# A minibinder against an EfeO-type cupredoxin-like domain

An arginine stands out from the loops that form this binding site, offering both a positive charge and a long stem for other side chains to lie against. It belongs to the target, a bacterial EfeO-type cupredoxin-like domain-containing protein, and the sequence shown may be just one domain of it. Nothing here is measured in the laboratory: all structures and binding effects are computed predictions.

Target sequence: MWFVRKARISQSRRPKLTLLLALLIAMAFAQWRCAENPLQPEVRGPNEVWILSTGFDPSTLTVRINTTVTWINKDNVKHDVTSGLPGNVENQFDPSVNLSQNERHPVLFDQSGTFNYFCSIHRNNHGTGRIIVQ

Starting binder, 82 residues: EVIFDIKVKYSGDEPLPASATVEDVPNVYADVFSKKEYEDGKPRRKYFLKVINDNDSEVDFKATATVGDKTFTFTGTVKPIQ

That arginine is Arg123. In the starting model, the binder's third strand meets it with Tyr29 and Asp31, then runs past the target's Val89, Asn91 and Asp94. From the fourth strand, the binder's Lys50 reaches the target's Asp80, Asn98 and Ser120. Each candidate makes one swap in the running best, initially this starting design, and is compared with it.

## The third and fourth strands

A30Y puts a large aromatic ring on the binder's third strand, where Ala30 only grazes the target's Arg123. The modelled interface deteriorates, and the swap is dropped. The binder can no longer be placed with confidence, so there are no reliable new contacts to read. Tyrosine may simply be too large here.

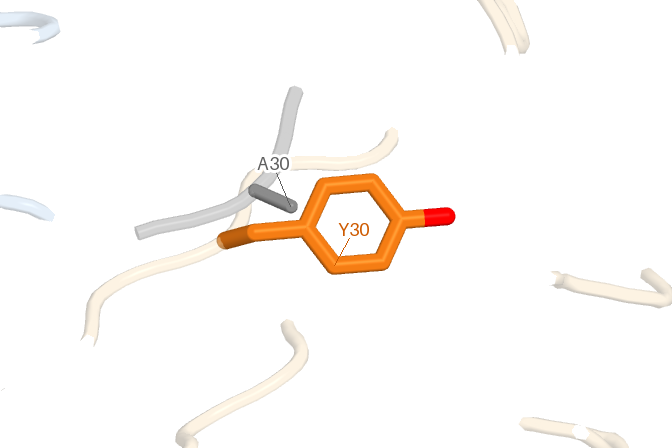
The A30Y swap, with no target residue near enough to draw; close-ups show the old side chain in gray, the new one in orange and target residues in blue. Throughout, dashed lines are the polar contacts of just the one model drawn; a bond that most other predictions lack is treated as absent in the text.

P43L replaces a fourth-strand proline that makes no lasting contact with the target. With this swap the modelled interface improves, and the candidate becomes the running best. Leu43 makes no lasting contact either, so the contacts do not explain the gain. Proline lacks a backbone NH and often disturbs strands, so leucine may help the binder hold its shape.

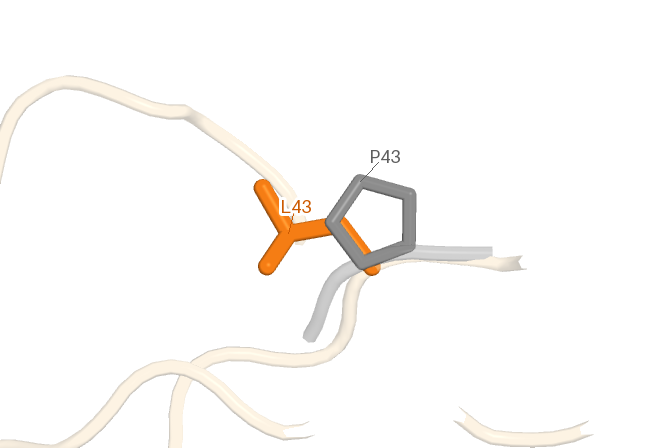
The P43L swap, with no target residue close enough to appear.

K50R keeps a positive charge where the binder's Lys50, in the running best, forms a salt bridge with the target's Asp80 and a hydrogen bond to Ser120. The result is a poorer modelled interface, and lysine stays. The position of the binder becomes uncertain. Arginine's broad, flat tip may fit badly in a space that suits lysine's compact amino group.

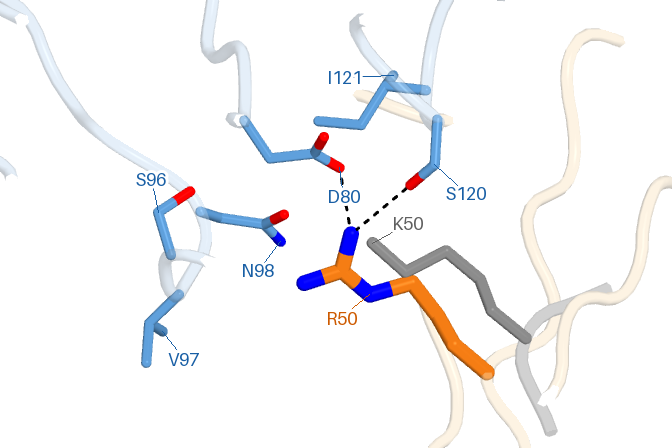
The K50R swap among target residues Asp80, Ser96, Val97, Asn98, Ser120 and Ile121.

K36Y changes a third-strand residue whose backbone hydrogen-bonds to the target's Asp94. The modelled interface deteriorates sharply, so the swap is discarded. No dependable binding arrangement emerges. Tyrosine has the same backbone groups, but its ring may disturb their alignment, and the swap also removes a positive charge near an acidic target residue.

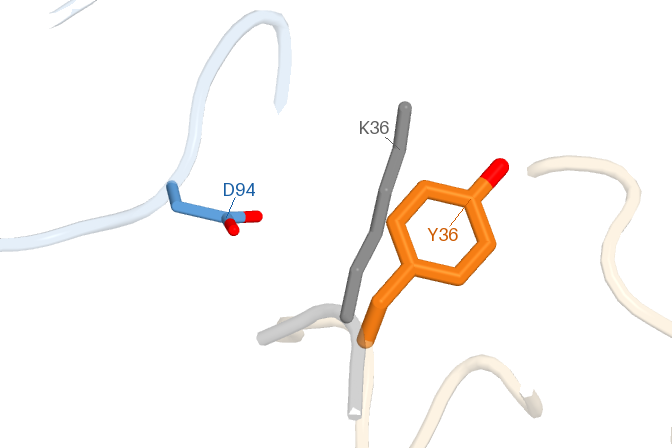
The K36Y swap beside the target's Asp94.

## The binder's ends and outlying positions

I81V shortens a side chain near the binder's C-terminus, where Ile81 lightly brushes the target's Ile121 and His122. The modelled interface is essentially unchanged, and Ile81 is retained. Val81 rests against Ile121, suggesting that either branched hydrophobic residue can serve at this edge.

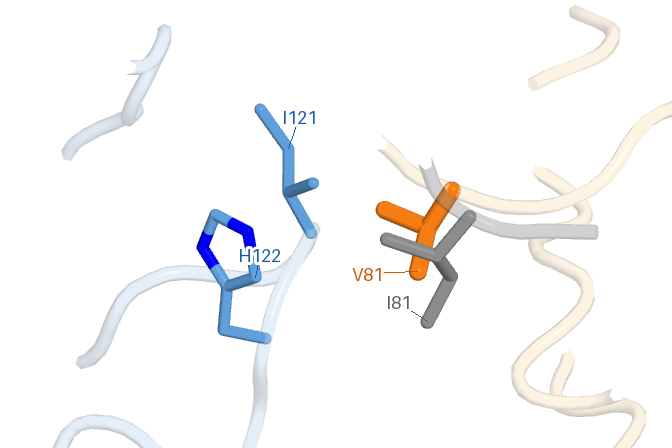
The I81V swap near the target's Ile121 and His122.

A18S adds a hydroxyl to the binder's second strand, where Ala18 has no persistent target contact. Here the modelled interface improves, and A18S joins P43L in the running best. Ser18 makes only glancing contact with the target's Asn91. A small polar group may suit the neighbourhood of that amide, though so faint a contact is a weak explanation.

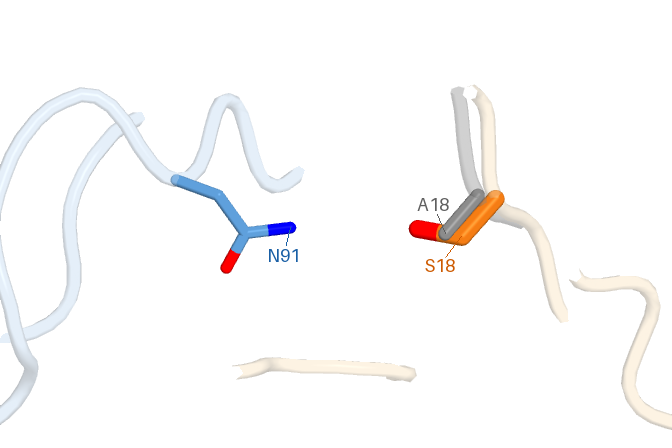
The A18S swap with the target's Asn91.

K70E reverses a charge on the binder's sixth strand, where Lys70 does not regularly meet the target. Little changes in the modelled interface, and the swap is not kept. Glu70 also stays clear of the target, which probably explains why either charge is tolerated.

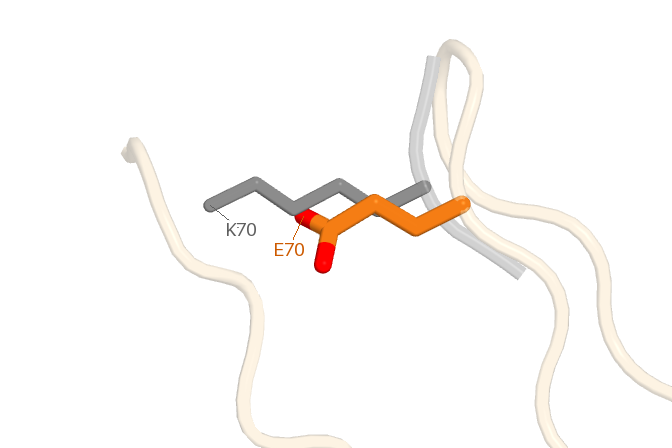
The K70E swap, with no target residue within drawing range.

E1K reverses the charge of the binder's first side chain, Glu1, which hydrogen-bonds to the target's Asn98. A large deterioration of the modelled interface follows, and Glu1 stays. The prediction no longer settles on a trustworthy placement. A carboxylate can accept a hydrogen bond from asparagine, whereas lysine's amino group can only donate, so the swap may remove the kind of partner Asn98 needs.

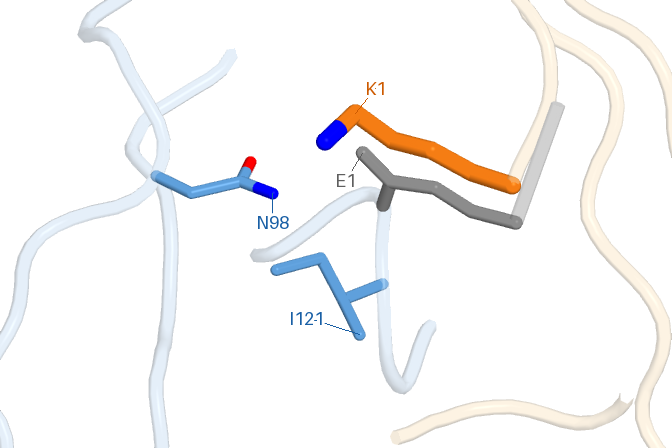
The E1K swap with target residues Asn98 and Ile121.

## The Val89–Pro95 stretch and the Asp80 site

F33L exchanges a ring for a smaller, branched side chain on the binder's third strand, where Phe33 lies against the target's Pro95. The modelled interface improves greatly, and F33L is carried forward with P43L and A18S. Leu33 touches both Val89 and Pro95 of the target.

The neighbours adjust too. The backbone of the binder's Val32 gains a hydrogen bond to the target's Asn91, while the binder's Ser34 loses its side-chain bond to that residue. Contact with the target's Ile121 passes from the binder's Ile52 to Ile81. Leucine probably fits the hydrophobic patch more snugly and lets the strand settle against the loop.

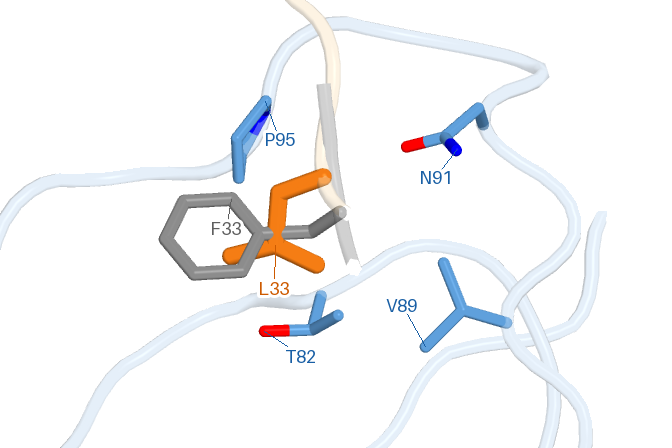
The F33L swap among target residues Thr82, Val89, Asn91 and Pro95.

K50R now returns in this new background, where the binder's Lys50 pairs with the target's Asp80 and hydrogen-bonds to Asn98 and Ser120. The modelled interface deteriorates markedly, and lysine is again retained. Arg50 keeps all those interactions, adds a hydrogen bond to the backbone of the target's Val97, and presses against Ser120 and Ile121. The contacts alone do not account for the loss. Both attempts are consistent with a cramped site, where arginine's extra contacts could come at the cost of strain.

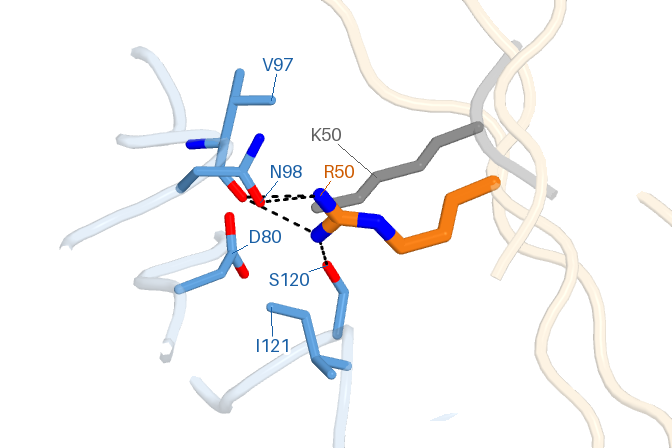
The K50R swap in the Leu33 background, with target residues Asp80, Val97, Asn98, Ser120 and Ile121.

## Around Arg123 and out toward Gln111

Y29R introduces a positive charge where the binder's Tyr29 lies along the target's Arg123. This candidate has a far poorer modelled interface and is set aside. Arg29 still touches Arg123 and hydrogen-bonds to the backbone of the target's Ser120 and Ile121, but it brings like charges close together. Repulsion, added to the loss of the ring, probably outweighs the new bonds.

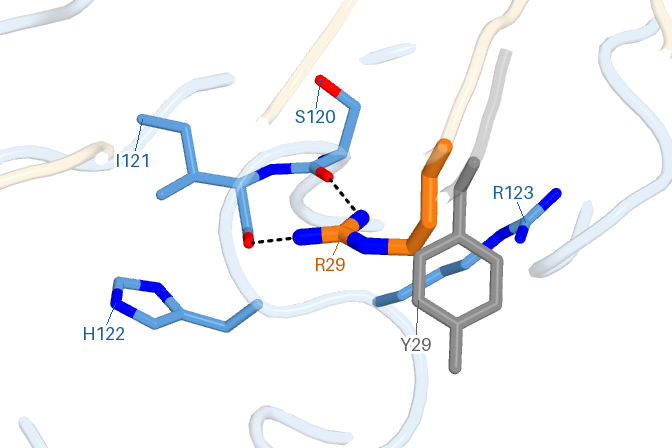
The Y29R swap with target residues Ser120, Ile121, His122 and Arg123.

D13H alters a binder loop in which Asp13 just skims the target's Gln111. The modelled interface holds about level, and the running best is unchanged. His13 has no regular target contact, so the original touch probably contributes little.

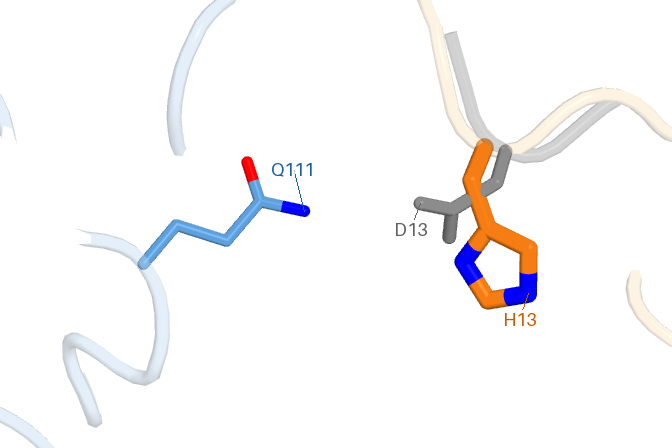
The D13H swap near the target's Gln111.

D31F puts a hydrophobic ring in place of the binder's Asp31, which touches the target's Val89 and forms a salt bridge with Arg123. The modelled interface neither improves nor deteriorates appreciably, so Asp31 stays. Phe31 nestles against the target's Val89, Phe118, Ser120 and Arg123, while the binder's Asp54 takes up a salt bridge with Arg123. Broader packing and a substitute charge partner appear to compensate for the lost pairing.

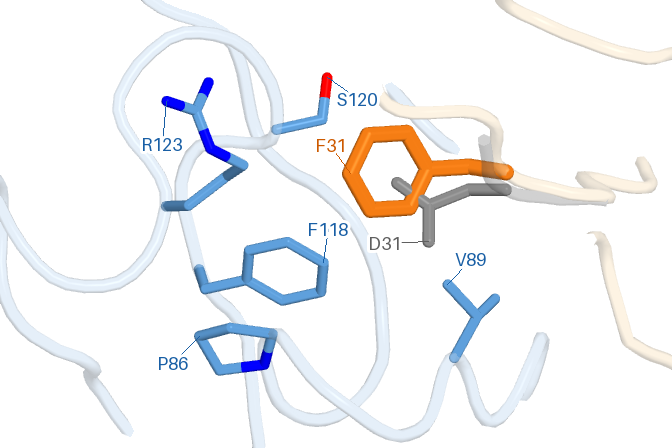
The D31F swap among target residues Pro86, Val89, Phe118, Ser120 and Arg123.

Y29D places a negative charge where the ring of the binder's Tyr29 meets the target's Arg123. The modelled interface deteriorates, and the swap is not adopted. Asp29 stays in contact with Arg123 and forms a salt bridge with it. That bond apparently cannot replace a broad aromatic face, perhaps because exposed charges are already well solvated and the binder's Asp31 already pairs with this arginine.

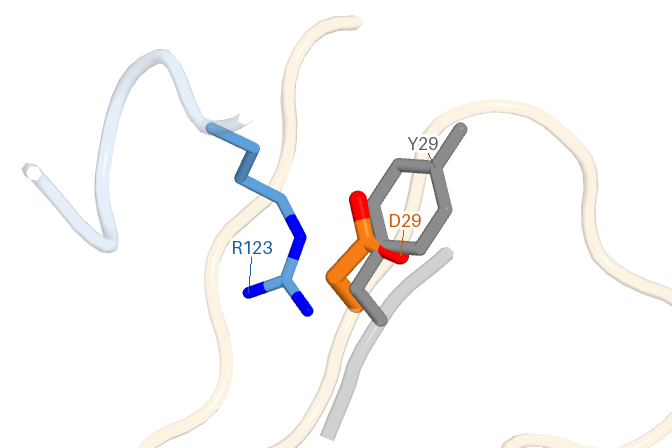
The Y29D swap beside the target's Arg123.

## Along the Asn91–Asn98 loop and across to Arg123

K35R exchanges one positive residue for another where the binder's Lys35 leans on the target's Asp94. No real difference appears in the modelled interface, and Lys35 remains. Arg35 leans on Asp94 in turn, suggesting that this position has room for either long side chain.

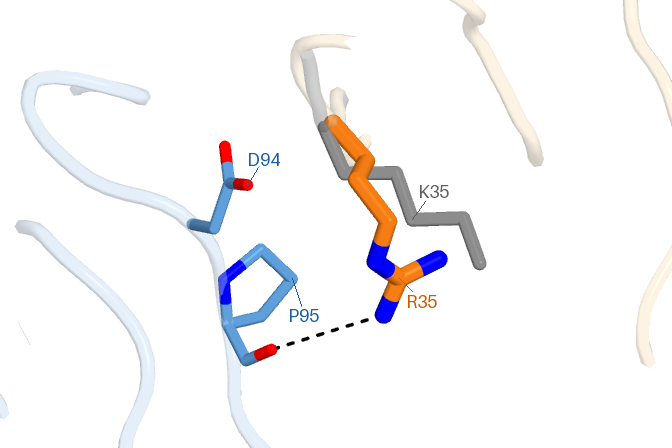
The K35R swap with target residues Asp94 and Pro95.

S18R puts a long, charged side chain in place of the binder's Ser18, which is in faint contact with the target's Asn91. The modelled interface deteriorates steeply, and serine is kept. The binder loses any well-defined placement. Since alanine and serine are both accommodated, a likely reason is that arginine crowds the target loop around Asn91.

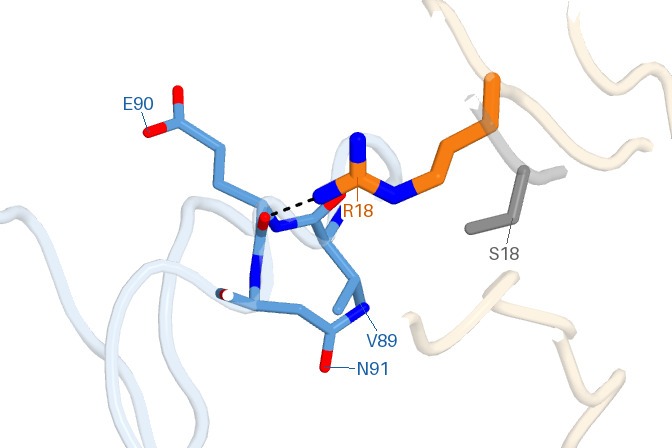
The S18R swap near target residues Val89, Glu90 and Asn91.

E1D shortens the acidic side chain through which the binder's Glu1 hydrogen-bonds to the target's Asn98. This leaves the modelled interface much as it was, and the swap is not carried forward. Asp1 preserves the bond, and the binder's Ile52 regains contact with the target's Ile121. Taken with E1K, this suggests that the carboxylate matters more than its exact reach.

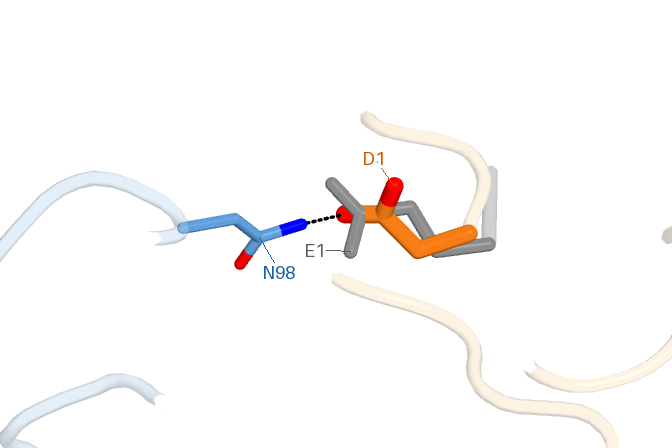
The E1D swap with the target's Asn98.

Y29H substitutes a smaller, more polar ring for the binder's Tyr29, which rests on the target's Arg123. Again comparing with the running best, the modelled interface deteriorates, so tyrosine stays. His29 still touches Arg123. The binder's Ser34 recovers its side-chain bond to the target's Asn91, and Ile52 meets the target's Ile121, without making up the difference. All three replacements for Tyr29 fit the inference that Arg123 favors a large, electron-rich ring, which can attract its charge as well as cover its surface.

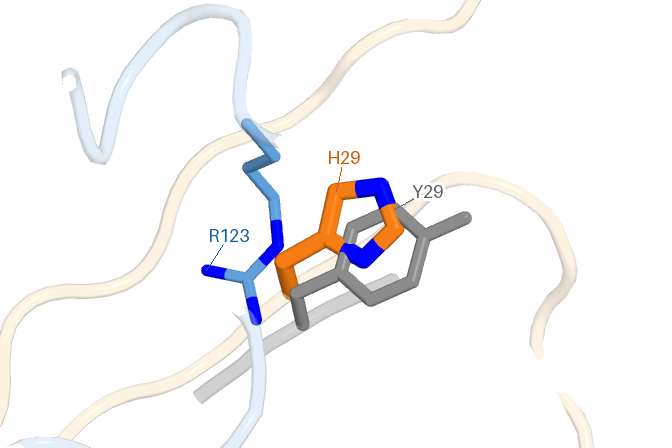
The Y29H swap against the target's Arg123.

## The interface as a whole

The best design overall is A18S/F33L/P43L. Its modelled interface is greatly improved over the start and is predicted with confidence, with the largest step coming from F33L.

Final binder sequence: EVIFDIKVKYSGDEPLPSSATVEDVPNVYADVLSKKEYEDGKLRRKYFLKVINDNDSEVDFKATATVGDKTFTFTGTVKPIQ

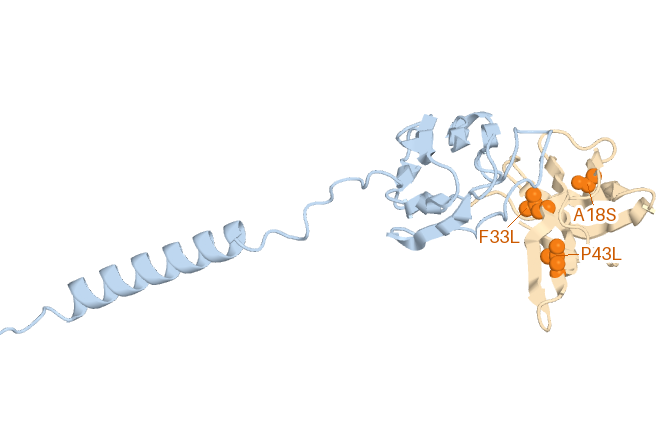
The whole final complex, with the target in pale blue, the binder in pale orange and the side chains that differ from the start as orange spheres.

The predictions favor a binder that lays its third strand along the target's loops, with backbone hydrogen bonds from Val32 and Ser34 to the target's Asn91, and from Lys36 to the target's Asp94. Between these, binder position 33 does better with leucine than phenylalanine against the target's Val89 and Pro95. The target's Arg123 is best served by tyrosine at binder position 29, with either aspartate or phenylalanine at position 31.

At the target's Asp80, Asn98 and Ser120, the models favor lysine at binder position 50, along with an acidic residue at position 1 for Asn98. Binder position 18 suits a small serine, position 81 accepts isoleucine or valine against the target's Ile121, and position 43 does better with leucine than proline despite having no steady contact. Positions 13, 35 and 70 tolerate the swaps tried.

The predictions argue against tyrosine at binder positions 30 and 36, arginine at 18 and 50, and a positive charge at 1 or 29. On this target they favor side chains of fitting size and shape, and an added hydrogen bond or salt bridge does not by itself make a better modelled interface.